The target was the gene transfer agent-like protein from Parvularcula.

Target sequence: MTLPAAWSLQVGLRAHLSADLDLATLLGTPSRLYDRVPDDAVFPLLTLGESRISPLDGDVKGMVHDVRINAFSRWGGRKEVRLLTDHLHTALHDRTFPIEGYRVVSSRFVFADLFRRPDGDTYQAVSRYRIVTSVA

Starting antibody Fv, numbered sequentially along each chain: VH: QVQLVQSGAEVKKPGASVKVSCKASGYTFTDYAMNWVRQAPGQGLEWMGNILRLLGITNYNEKFKNRVTMTRDTSTSTVYMELSSLRSEDTAVYYCARHEYLSLSYWGQGTLVTVSS VL: DIVMTQSPDSLAVSLGERATINCKSSQSLVDPKHGYLYLTWYQQKPGQPPKLLIYWGTFRFSGVPDRFSGSGSGTDFTLTISSLQAEDVAVYYCQNQQLFQATFGGGTKVEIK

Structure prediction before any mutation:
């Protein structure tokens, strides 16, 4: 069973990130923001990874979303993937954005891991955000 | 409250330059891109360009690319727009506006620039 | 480049009646991944800067009265004022923001009949 707040957040988060002009300098138009890395991917790109959703401590109307966002780059070093991580941070940390039927109460950066992938050519950052929603 | 306060009206001769300032308050300056839009008397709105939030990358409307420069001072939360080689058709009200939601959420009060001989 | 065409150029509506303003884009403004519309509406009263009304096609900005609503699909968009008030006399602009370019419609002047 998919919770309505989880879907609304996914759609709104995608719209919010796709509308960010600073991210667009790297992700292009239309934005290279996907659910998974496409077969003939152009880099750099972002993916919206798996999310974990739980009730806000005793509030059945409030939800906590643990959101994973991946950045992938083939720039030849860590600079571009770090820059993507920095742009994500300024777009999401302590920011709210509109979603259908619900309200983003808070959005907090948790951590990011930056590493070189086994193929030797791709750098990845995995960023984690804790987003709290309530009924609108 | 979000507030954008622009510098005062200017009267210029053809061939001169003008530099308009826009001071932001009530929000974290580097969290939002800033745009410049102008409106000639009795006319519609014309986008001139923007300066982006984190790295200050500028993007200019091709029409103005060779005559416009947008800069900012993050320590004073101020954006500047300079237009050179002024002509009579550059007479307009110039607005700064904060980017949000692929829209312009808050606007300055406008700066009238009059170019006359 | 995207061209934004508004109609009508002017509109006279009786107090309390519905006003309908149209905007057409030369290209689809729908993002296929999230379905939101990259279409914005502004209100501008004489001697004032524009004021944001509707963003992403249908979302009212903070402080905008419920009588204002946006709708549309693909290339055809509508701003509706459900019950015109005296303070709604203004010029209304639609707008699309591409990544590095913004385009405004020509404006629609709304007056009381």
């Amino acid at each position: 069973m998919t919770l309505p707040a989880a879907w609304s957040l996914q759609v709104g988060l995608r719209a919010h990130l796709s509308a960010d002009l600073d991210l667009a300098t790297l992700l292009g138009t239309p934005s290279r923001l996907y659910d998974r890395v496409p077969d003939d991917a152009v880099f750099p790109l972002l993916t919206l990874g798996e999310s974990r959703i739980s009730p806000l401590d005793g509030d059945v109307k409030g939800m906590v979303h643990d959101v994973r966002i991946n950045a992938f780059s083939r720039w030849g070093g860590r600079k571009e993937v770090r820059l993507l991580t920095d742009h994500l941070h300024t777009a999401l940390h302590d920011r709210t954005f509109p979603i259908e039927g619900y309200r983003v109460v808070s959005s907090r950066f948790v951590f990011a891991d930056l590493f070189r992938r086994p193929d030797g050519d791709t750098y990845q950052a995995v960023s984690r955000y804790r987003i709290v929603t309530s009924v609108a | 409250q979000v507030q954008l306060v622009q510098s005062g009206a200017e009267v210029k001769k053809p061939g001169a330059s003008v530099k308009v300032s826009c001071k932001a308050s009530g929000y974290t300056f580097t969290d939002y891109a800033m745009n410049w839009v102008r409106q000639a008397p009795g006319q519609g709105l014309e986008w001139m360009g923007n300066i982006l939030r984190l790295l200050g990358i500028t993007n200019y409307n091709e029409k103005f690319k060779n005559r416009v420069t947008m800069t900012r001072d993050t320590s004073t939360s101020t954006v500047y727009m300079e237009l050179s080689s002024l002509r009579s058709e550059d007479t307009a009200v110039y607005y700064c506006a904060r980017h949000e939601y692929l829209s312009l959420s808050y606007w300055g009060q406008g700066t009238l620039v009059t170019v006359s001989s | 480049d995207i061209v934004m065409t508004q109609s009508p150029d002017s509109l006279a509506v009786s107090l309390g009646e519905r006003a309908t303003i149209n905007c057409k884009s030369s290209q689809s403004l729908v993002d296929p991944k999230h379905g939101y519309l990259y279409l914005t509406w502004y209100q501008q009263k004489p001697g004032q800067p524009p004021k944001l009304l509707i963003y992403w096609g249908t979302f009212r900005f903070s402080g905008v009265p419920d009588r204002f609503s946006g709708s549309g699909s693909g290339t055809d968009f509508t701003l509706t004022i459900s019950s015109l008030q005296a303070e709604d006399v203004a010029v209304y602009y639609c707008q699309n923001q591409q990544l590095f370019q913004a385009t405004f419609g020509g404006g629609t002047k709304v007056e009381i009949k």

All structures and effects on binding were computed rather than measured, and may be mistaken.

## Variant 1

The starting design received H:R53->W/H:L54->S/L:Q97->D (H: and L: mark the heavy and light chains; unprefixed residues are the target's). H:R53 had formed salt bridges with D20 and D22 and hydrogen bonds to T90 and the H87 backbone. H:L54 had touched D22, D86 and H87, while L:Q97 had grazed L21. The combination was predicted to be very harmful. No reliable pose emerged, possibly because tryptophan could not replace arginine's charge pairing.

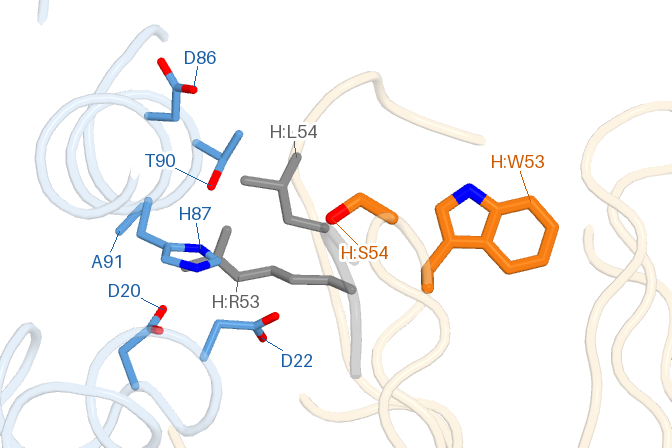
H:R53->W/H:L54->S overlaid on the earlier pose near D20, D22 and H87, with old side chains gray, new ones orange and target residues blue. Only one of the repeated predictions is pictured each time, with dashes for its possible hydrogen bonds; the text goes by what most predictions agree on, which may be fewer bonds.

## Variant 2

H:R53->Q/L:F59->P changed the same arginine and a phenylalanine that had rested on P98. This pair was predicted to be severely harmful. The antibody could not be placed with confidence. Both the lost positive charge and the lost aromatic ring may have mattered.

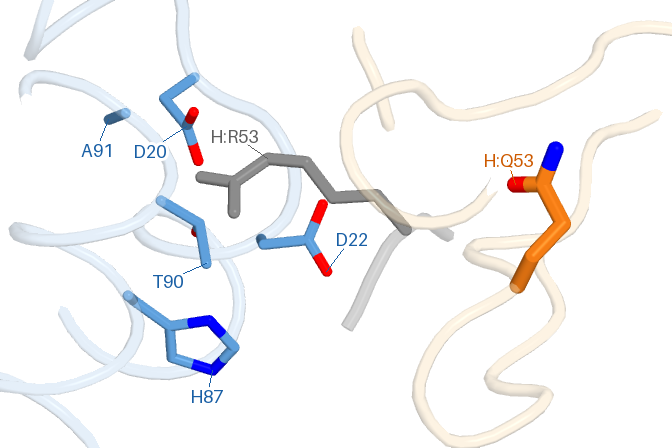
H:R53->Q overlaid on the earlier pose beside D20, D22 and T90.

## Variant 3

L:K33->A/L:H34->W/L:Y36->E altered CDR-L1. L:K33 had hydrogen-bonded to the S31 and L33 backbones near the like-charged R14, L:H34 had touched R14 and A15, and L:Y36 had covered V11 and A15. A strongly harmful effect was predicted. L:W34 reached V11 and A15, but L:A33 only brushed R14 and L:E36 held no stable contact. Glutamate probably suited this nonpolar helical patch poorly, although its effect was not isolated.

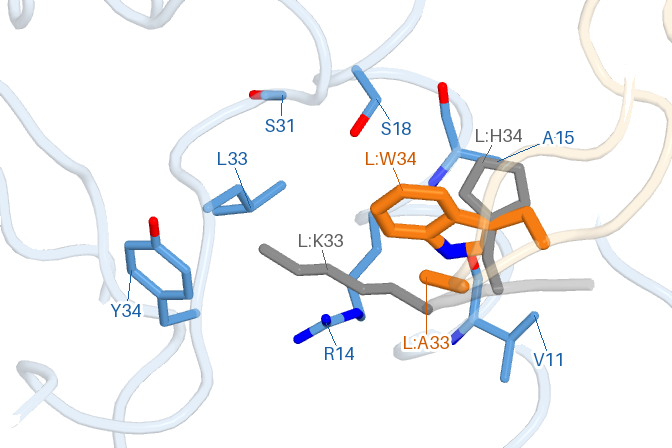
L:K33->A/L:H34->W near V11, R14, A15, S31 and L33.

## Variant 4

H:R53->G/L:L99->P replaced the salt-bridging arginine and a leucine lying against L21, A24 and T29. These replacements were predicted to be harmful. L:P99 kept A24 and T29, but H:G53 made no lasting contact, and H:L54 lost D22, D86 and H87. This suggested that the arginine also helped seat its loop.

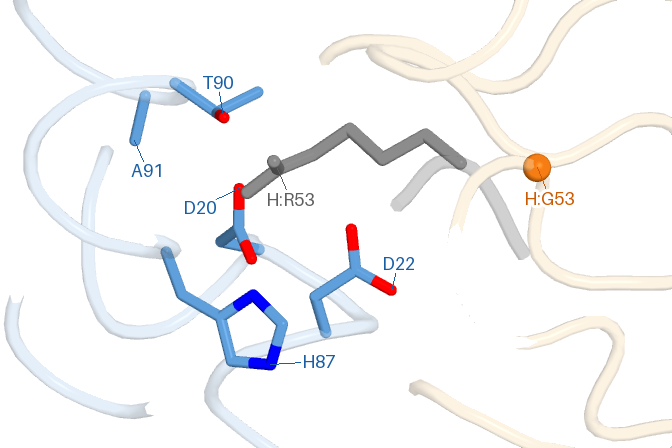
H:R53->G beside D20, D22, H87 and T90.

## Variant 5

In H:L52->H/H:H99->G/L:F59->Y, the old residues had touched L21 and D22 (H:L52), L21 (H:H99) and P98 (L:F59). The set was predicted to be highly harmful. Disturbed packing around L21 was one possibility, but with no dependable pose the cause remained open.

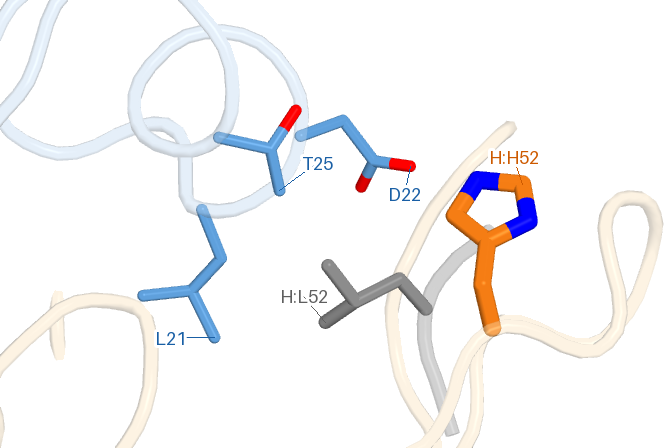
H:L52->H overlaid on the earlier pose near L21, D22 and T25.

## Variant 6

H:Y32->W/H:L52->V/H:R53->D changed a tyrosine resting on R95, the leucine beside L21 and D22, and the arginine paired with D20 and D22. Together they were predicted to be very harmful. No convincing complex was obtained. An aspartate facing the target's acidic pair plausibly turned attraction into repulsion.

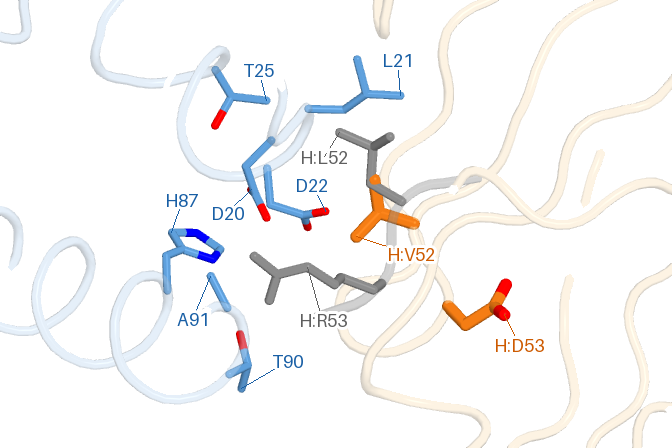
H:L52->V/H:R53->D overlaid on the earlier pose near D20, L21 and D22.

## Variant 7

H:D31->Y/L:K33->E replaced an aspartate whose backbone had hydrogen-bonded to R95, along with the lysine near R14. The pair was predicted to be helpful and gave the best design so far. H:Y31 lay against T90 and R95, and L:E33 against R14. H:L55 shifted from L83 to H87, while H:L54 left D86. Relief of charge repulsion at R14, added aromatic packing, or both could have accounted for the gain.

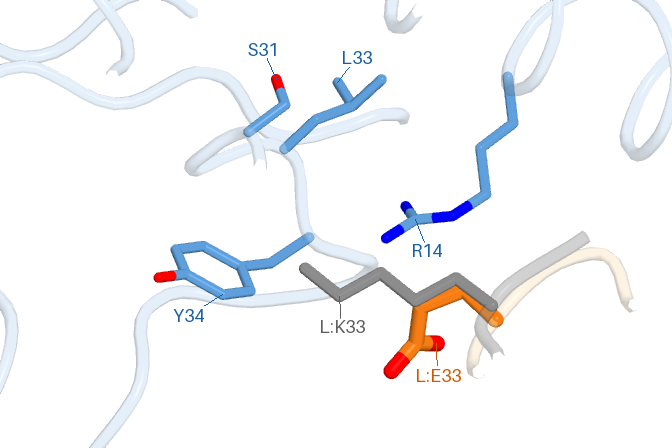
L:K33->E beside R14, S31, L33 and Y34.

## Variant 8

Variant 7 received H:H99->D/L:L99->P. Both old residues had touched L21, and the leucine had also met A24 and T29. The predicted effect was harmful. H:D99 only skimmed L21, and L:P99 retained just A24 and T29. Thinner coverage of L21 may have contributed, but H:L102 gained contact there, so the explanation was incomplete.

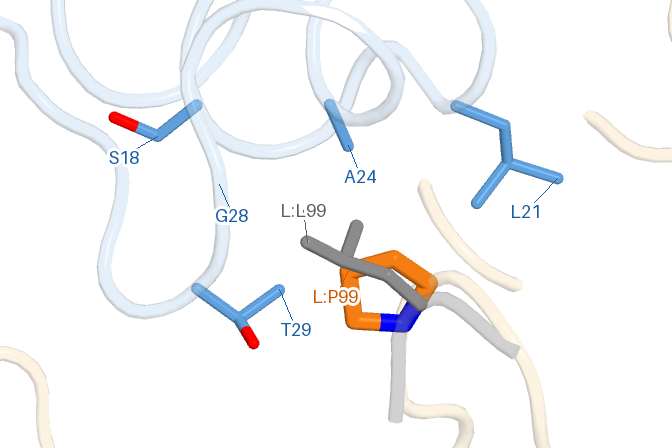
L:L99->P near L21, A24 and T29.

## Variant 9

H:Y31->G/H:Y101->D/L:L99->P was also built on variant 7, where H:Y31 had touched T90 and R95, H:Y101 had touched P98, and L:L99 had met L21, A24 and T29. Predicted to be helpful, this set became the best design so far. H:D101 hydrogen-bonded to H16, the H:G31 backbone to R95, and L:Y36 to the P98 backbone. L:P99 merely grazed L21, and H:R53 lost its hydrogen bond to T90. The new polar contacts may have outweighed these losses, though no single replacement could be credited.

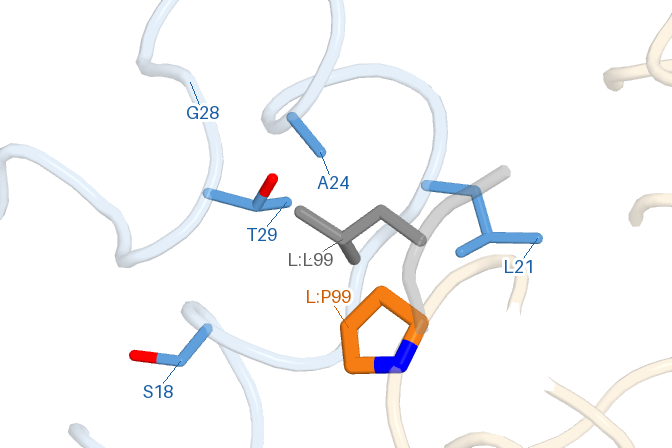
L:L99->P with S18, L21, A24 and T29.

## Variant 10

H:Y32->D/L:F59->R was applied to variant 9, whose tyrosine had rested on R95 and whose phenylalanine had spanned P98, I99 and E100. The change was predicted to be severely harmful. No trustworthy pose remained. Although the new charges were opposite to those of R95 and E100, they apparently could not substitute for aromatic packing at one or both sites.

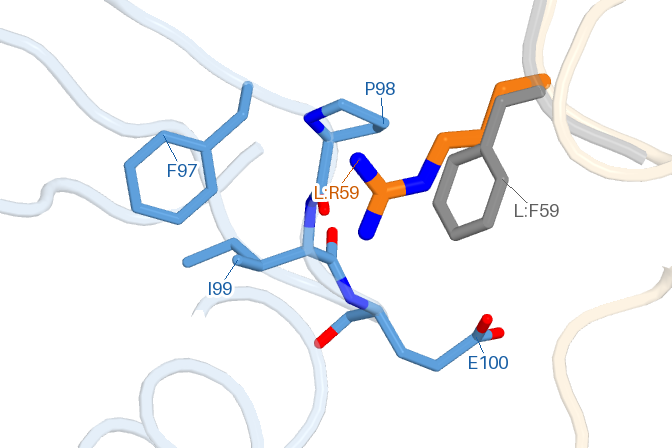
L:F59->R overlaid on the earlier pose near P98, I99 and E100.

## Variant 11

H:L102->Y/L:W56->M exchanged a leucine on A19 and a tryptophan on A15, A19 and P98. This was predicted to be strongly harmful. H:Y102 touched both alanines and hydrogen-bonded to the A15 backbone, but L:M56 scarcely reached A15. L:H34 lost A15, and L:Y36 traded its P98 bond for bonds to the V11 and A15 backbones. Losing the broad ring between the target's helix and loop was a plausible cause.

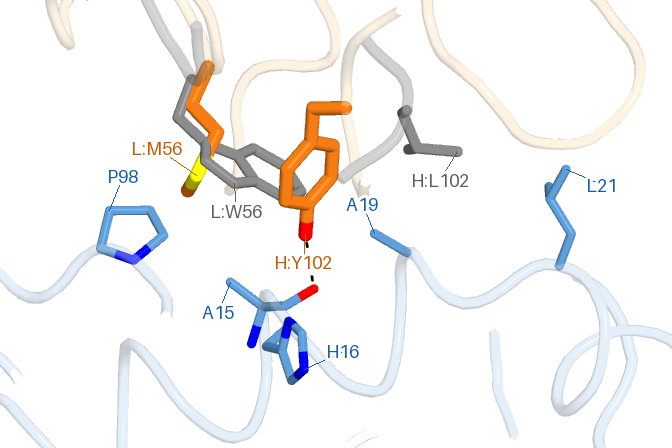
H:L102->Y/L:W56->M near A15, H16, A19 and P98.

## Variant 12

H:R53->G/H:D101->S/L:H34->T replaced the arginine at D20 and D22, the aspartate bonded to H16, and the histidine on R14 and A15. A harmful result was predicted. H:G53 and H:S101 made only glancing contacts, while L:T34 met V11 and R14. The missing salt bridges and H16 bond probably cost more than H:L55 recovered through new contacts with D22 and H87.

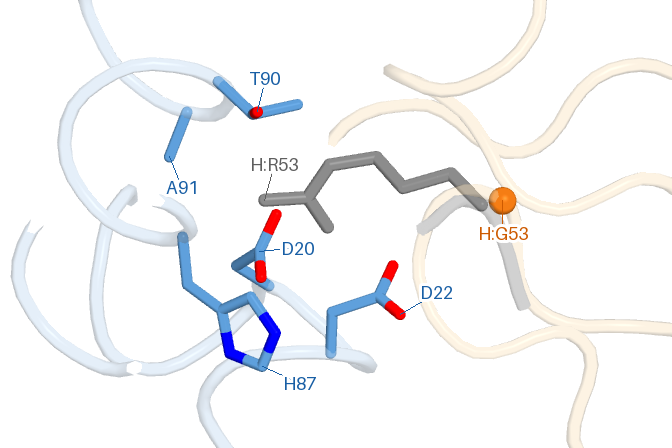
H:R53->G with D20, D22, H87 and T90.

## Variant 13

H:L102->N/L:F59->Y made the side chains on A19 and on P98, I99 and E100 more polar. The two were predicted to be very harmful together. H:N102 kept A19, L:Y59 lost only I99, and L:E33 gained a salt bridge with R14. However, L:H34 lost A15 and L:Y36 lost its P98 bond. These modest shifts did not explain so large an effect; burying polar groups against nonpolar surface may have contributed.

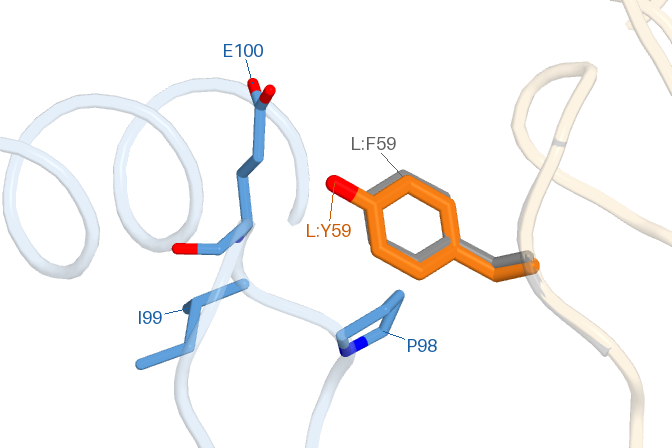
L:F59->Y beside P98, I99 and E100.

## Variant 14

H:L52->E/H:T58->A/H:H99->D changed the leucine on L21 and D22, a threonine without persistent target contact, and the histidine on L21. Relative to variant 9, the combination was predicted to be helpful, making it the best design so far. H:E52 preserved the leucine's packing and hydrogen-bonded to T25, H:A58 stayed uninvolved, and H:N50 met L21 as H:D99 drew back. H:R53 lost its D22 salt bridge but regained its T90 bond, and the H:L55 backbone bonded to D22. The added hydrogen bonds may have offset placing glutamate near the like-charged D22.

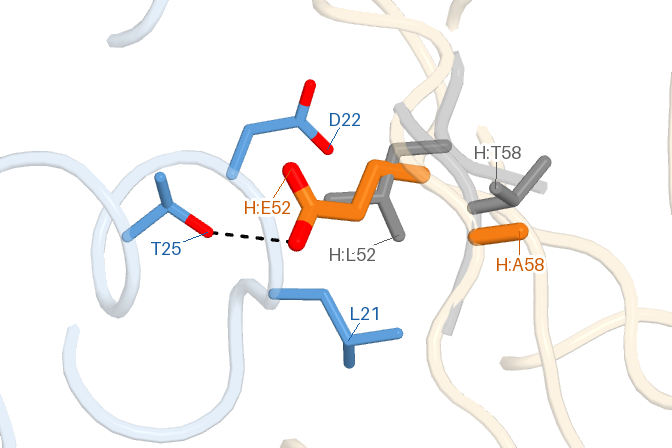
H:L52->E/H:T58->A shown with L21, D22 and T25.

## Variant 15

H:E52->G/H:R53->G/H:L102->G removed side chains from variant 14. The glutamate had touched L21, D22 and T25, the arginine D20, D22, H87 and T90, and the leucine A19. Their removal was predicted to be harmful. H:G53 kept only its backbone bond to D22, and the other glycines made marginal contact. Lost side-chain interactions and greater loop flexibility were likely reasons.

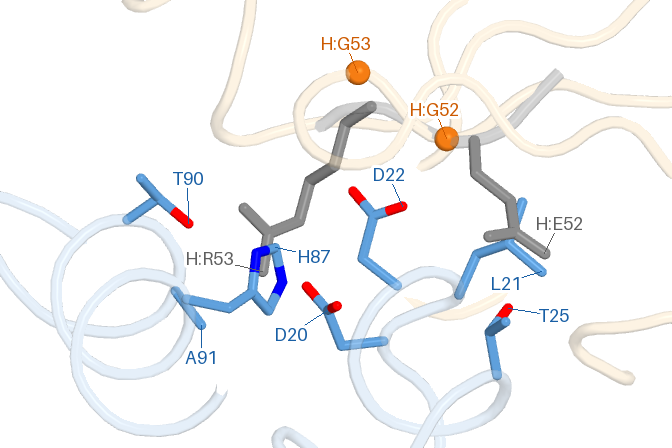
H:E52->G/H:R53->G near D20, D22, T25 and T90.

## Overall best design

Variant 14 was the overall best, carrying H:D31->G/H:L52->E/H:T58->A/H:H99->D/H:Y101->D/L:K33->E/L:L99->P. Relative to the start, these replacements were jointly predicted to be very helpful, and the interface was modelled with confidence.

Final sequence: VH: QVQLVQSGAEVKKPGASVKVSCKASGYTFTGYAMNWVRQAPGQGLEWMGNIERLLGIANYNEKFKNRVTMTRDTSTSTVYMELSSLRSEDTAVYYCARDEDLSLSYWGQGTLVTVSS VL: DIVMTQSPDSLAVSLGERATINCKSSQSLVDPEHGYLYLTWYQQKPGQPPKLLIYWGTFRFSGVPDRFSGSGSGTDFTLTISSLQAEDVAVYYCQNQQPFQATFGGGTKVEIK

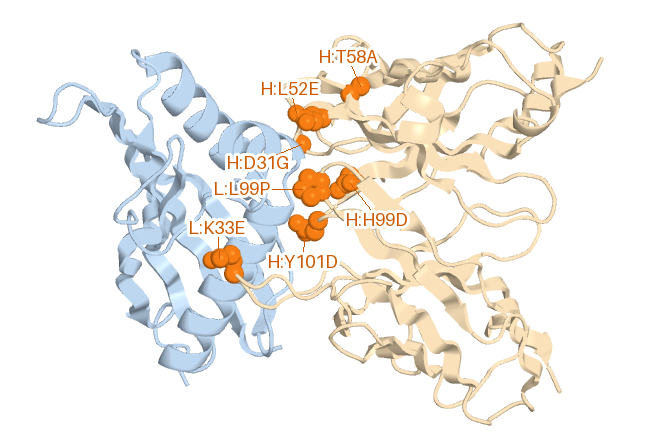
The whole final complex, with the target pale blue, the binder pale orange and side chains differing from the start as orange spheres.

## What the predictions favored

The predictions most consistently favored arginine at H:53, reaching D20, T90 and the H87 backbone, while the backbone of H:53 to H:55 bonded to D22. Every variant replacing it fared worse, although each carried other changes too. They also favored aromatic L:Y36, L:W56 and L:F59 over V11, A15 and P98, with L:H34 beside R14, H:Y32 against R95 and nonpolar H:L102 on A19.

Acidic side chains were favored, always within combinations, where they had a partner: L:E33 by R14, H:D101 at H16 and H:E52 at T25. H:D99 and L:P99 appeared in both helpful and harmful sets, so neither was a clear preference. The predictions argued against removing the arginine, trading the aromatic contacts for charged or flexible side chains, and making H:102 and L:59 more polar together.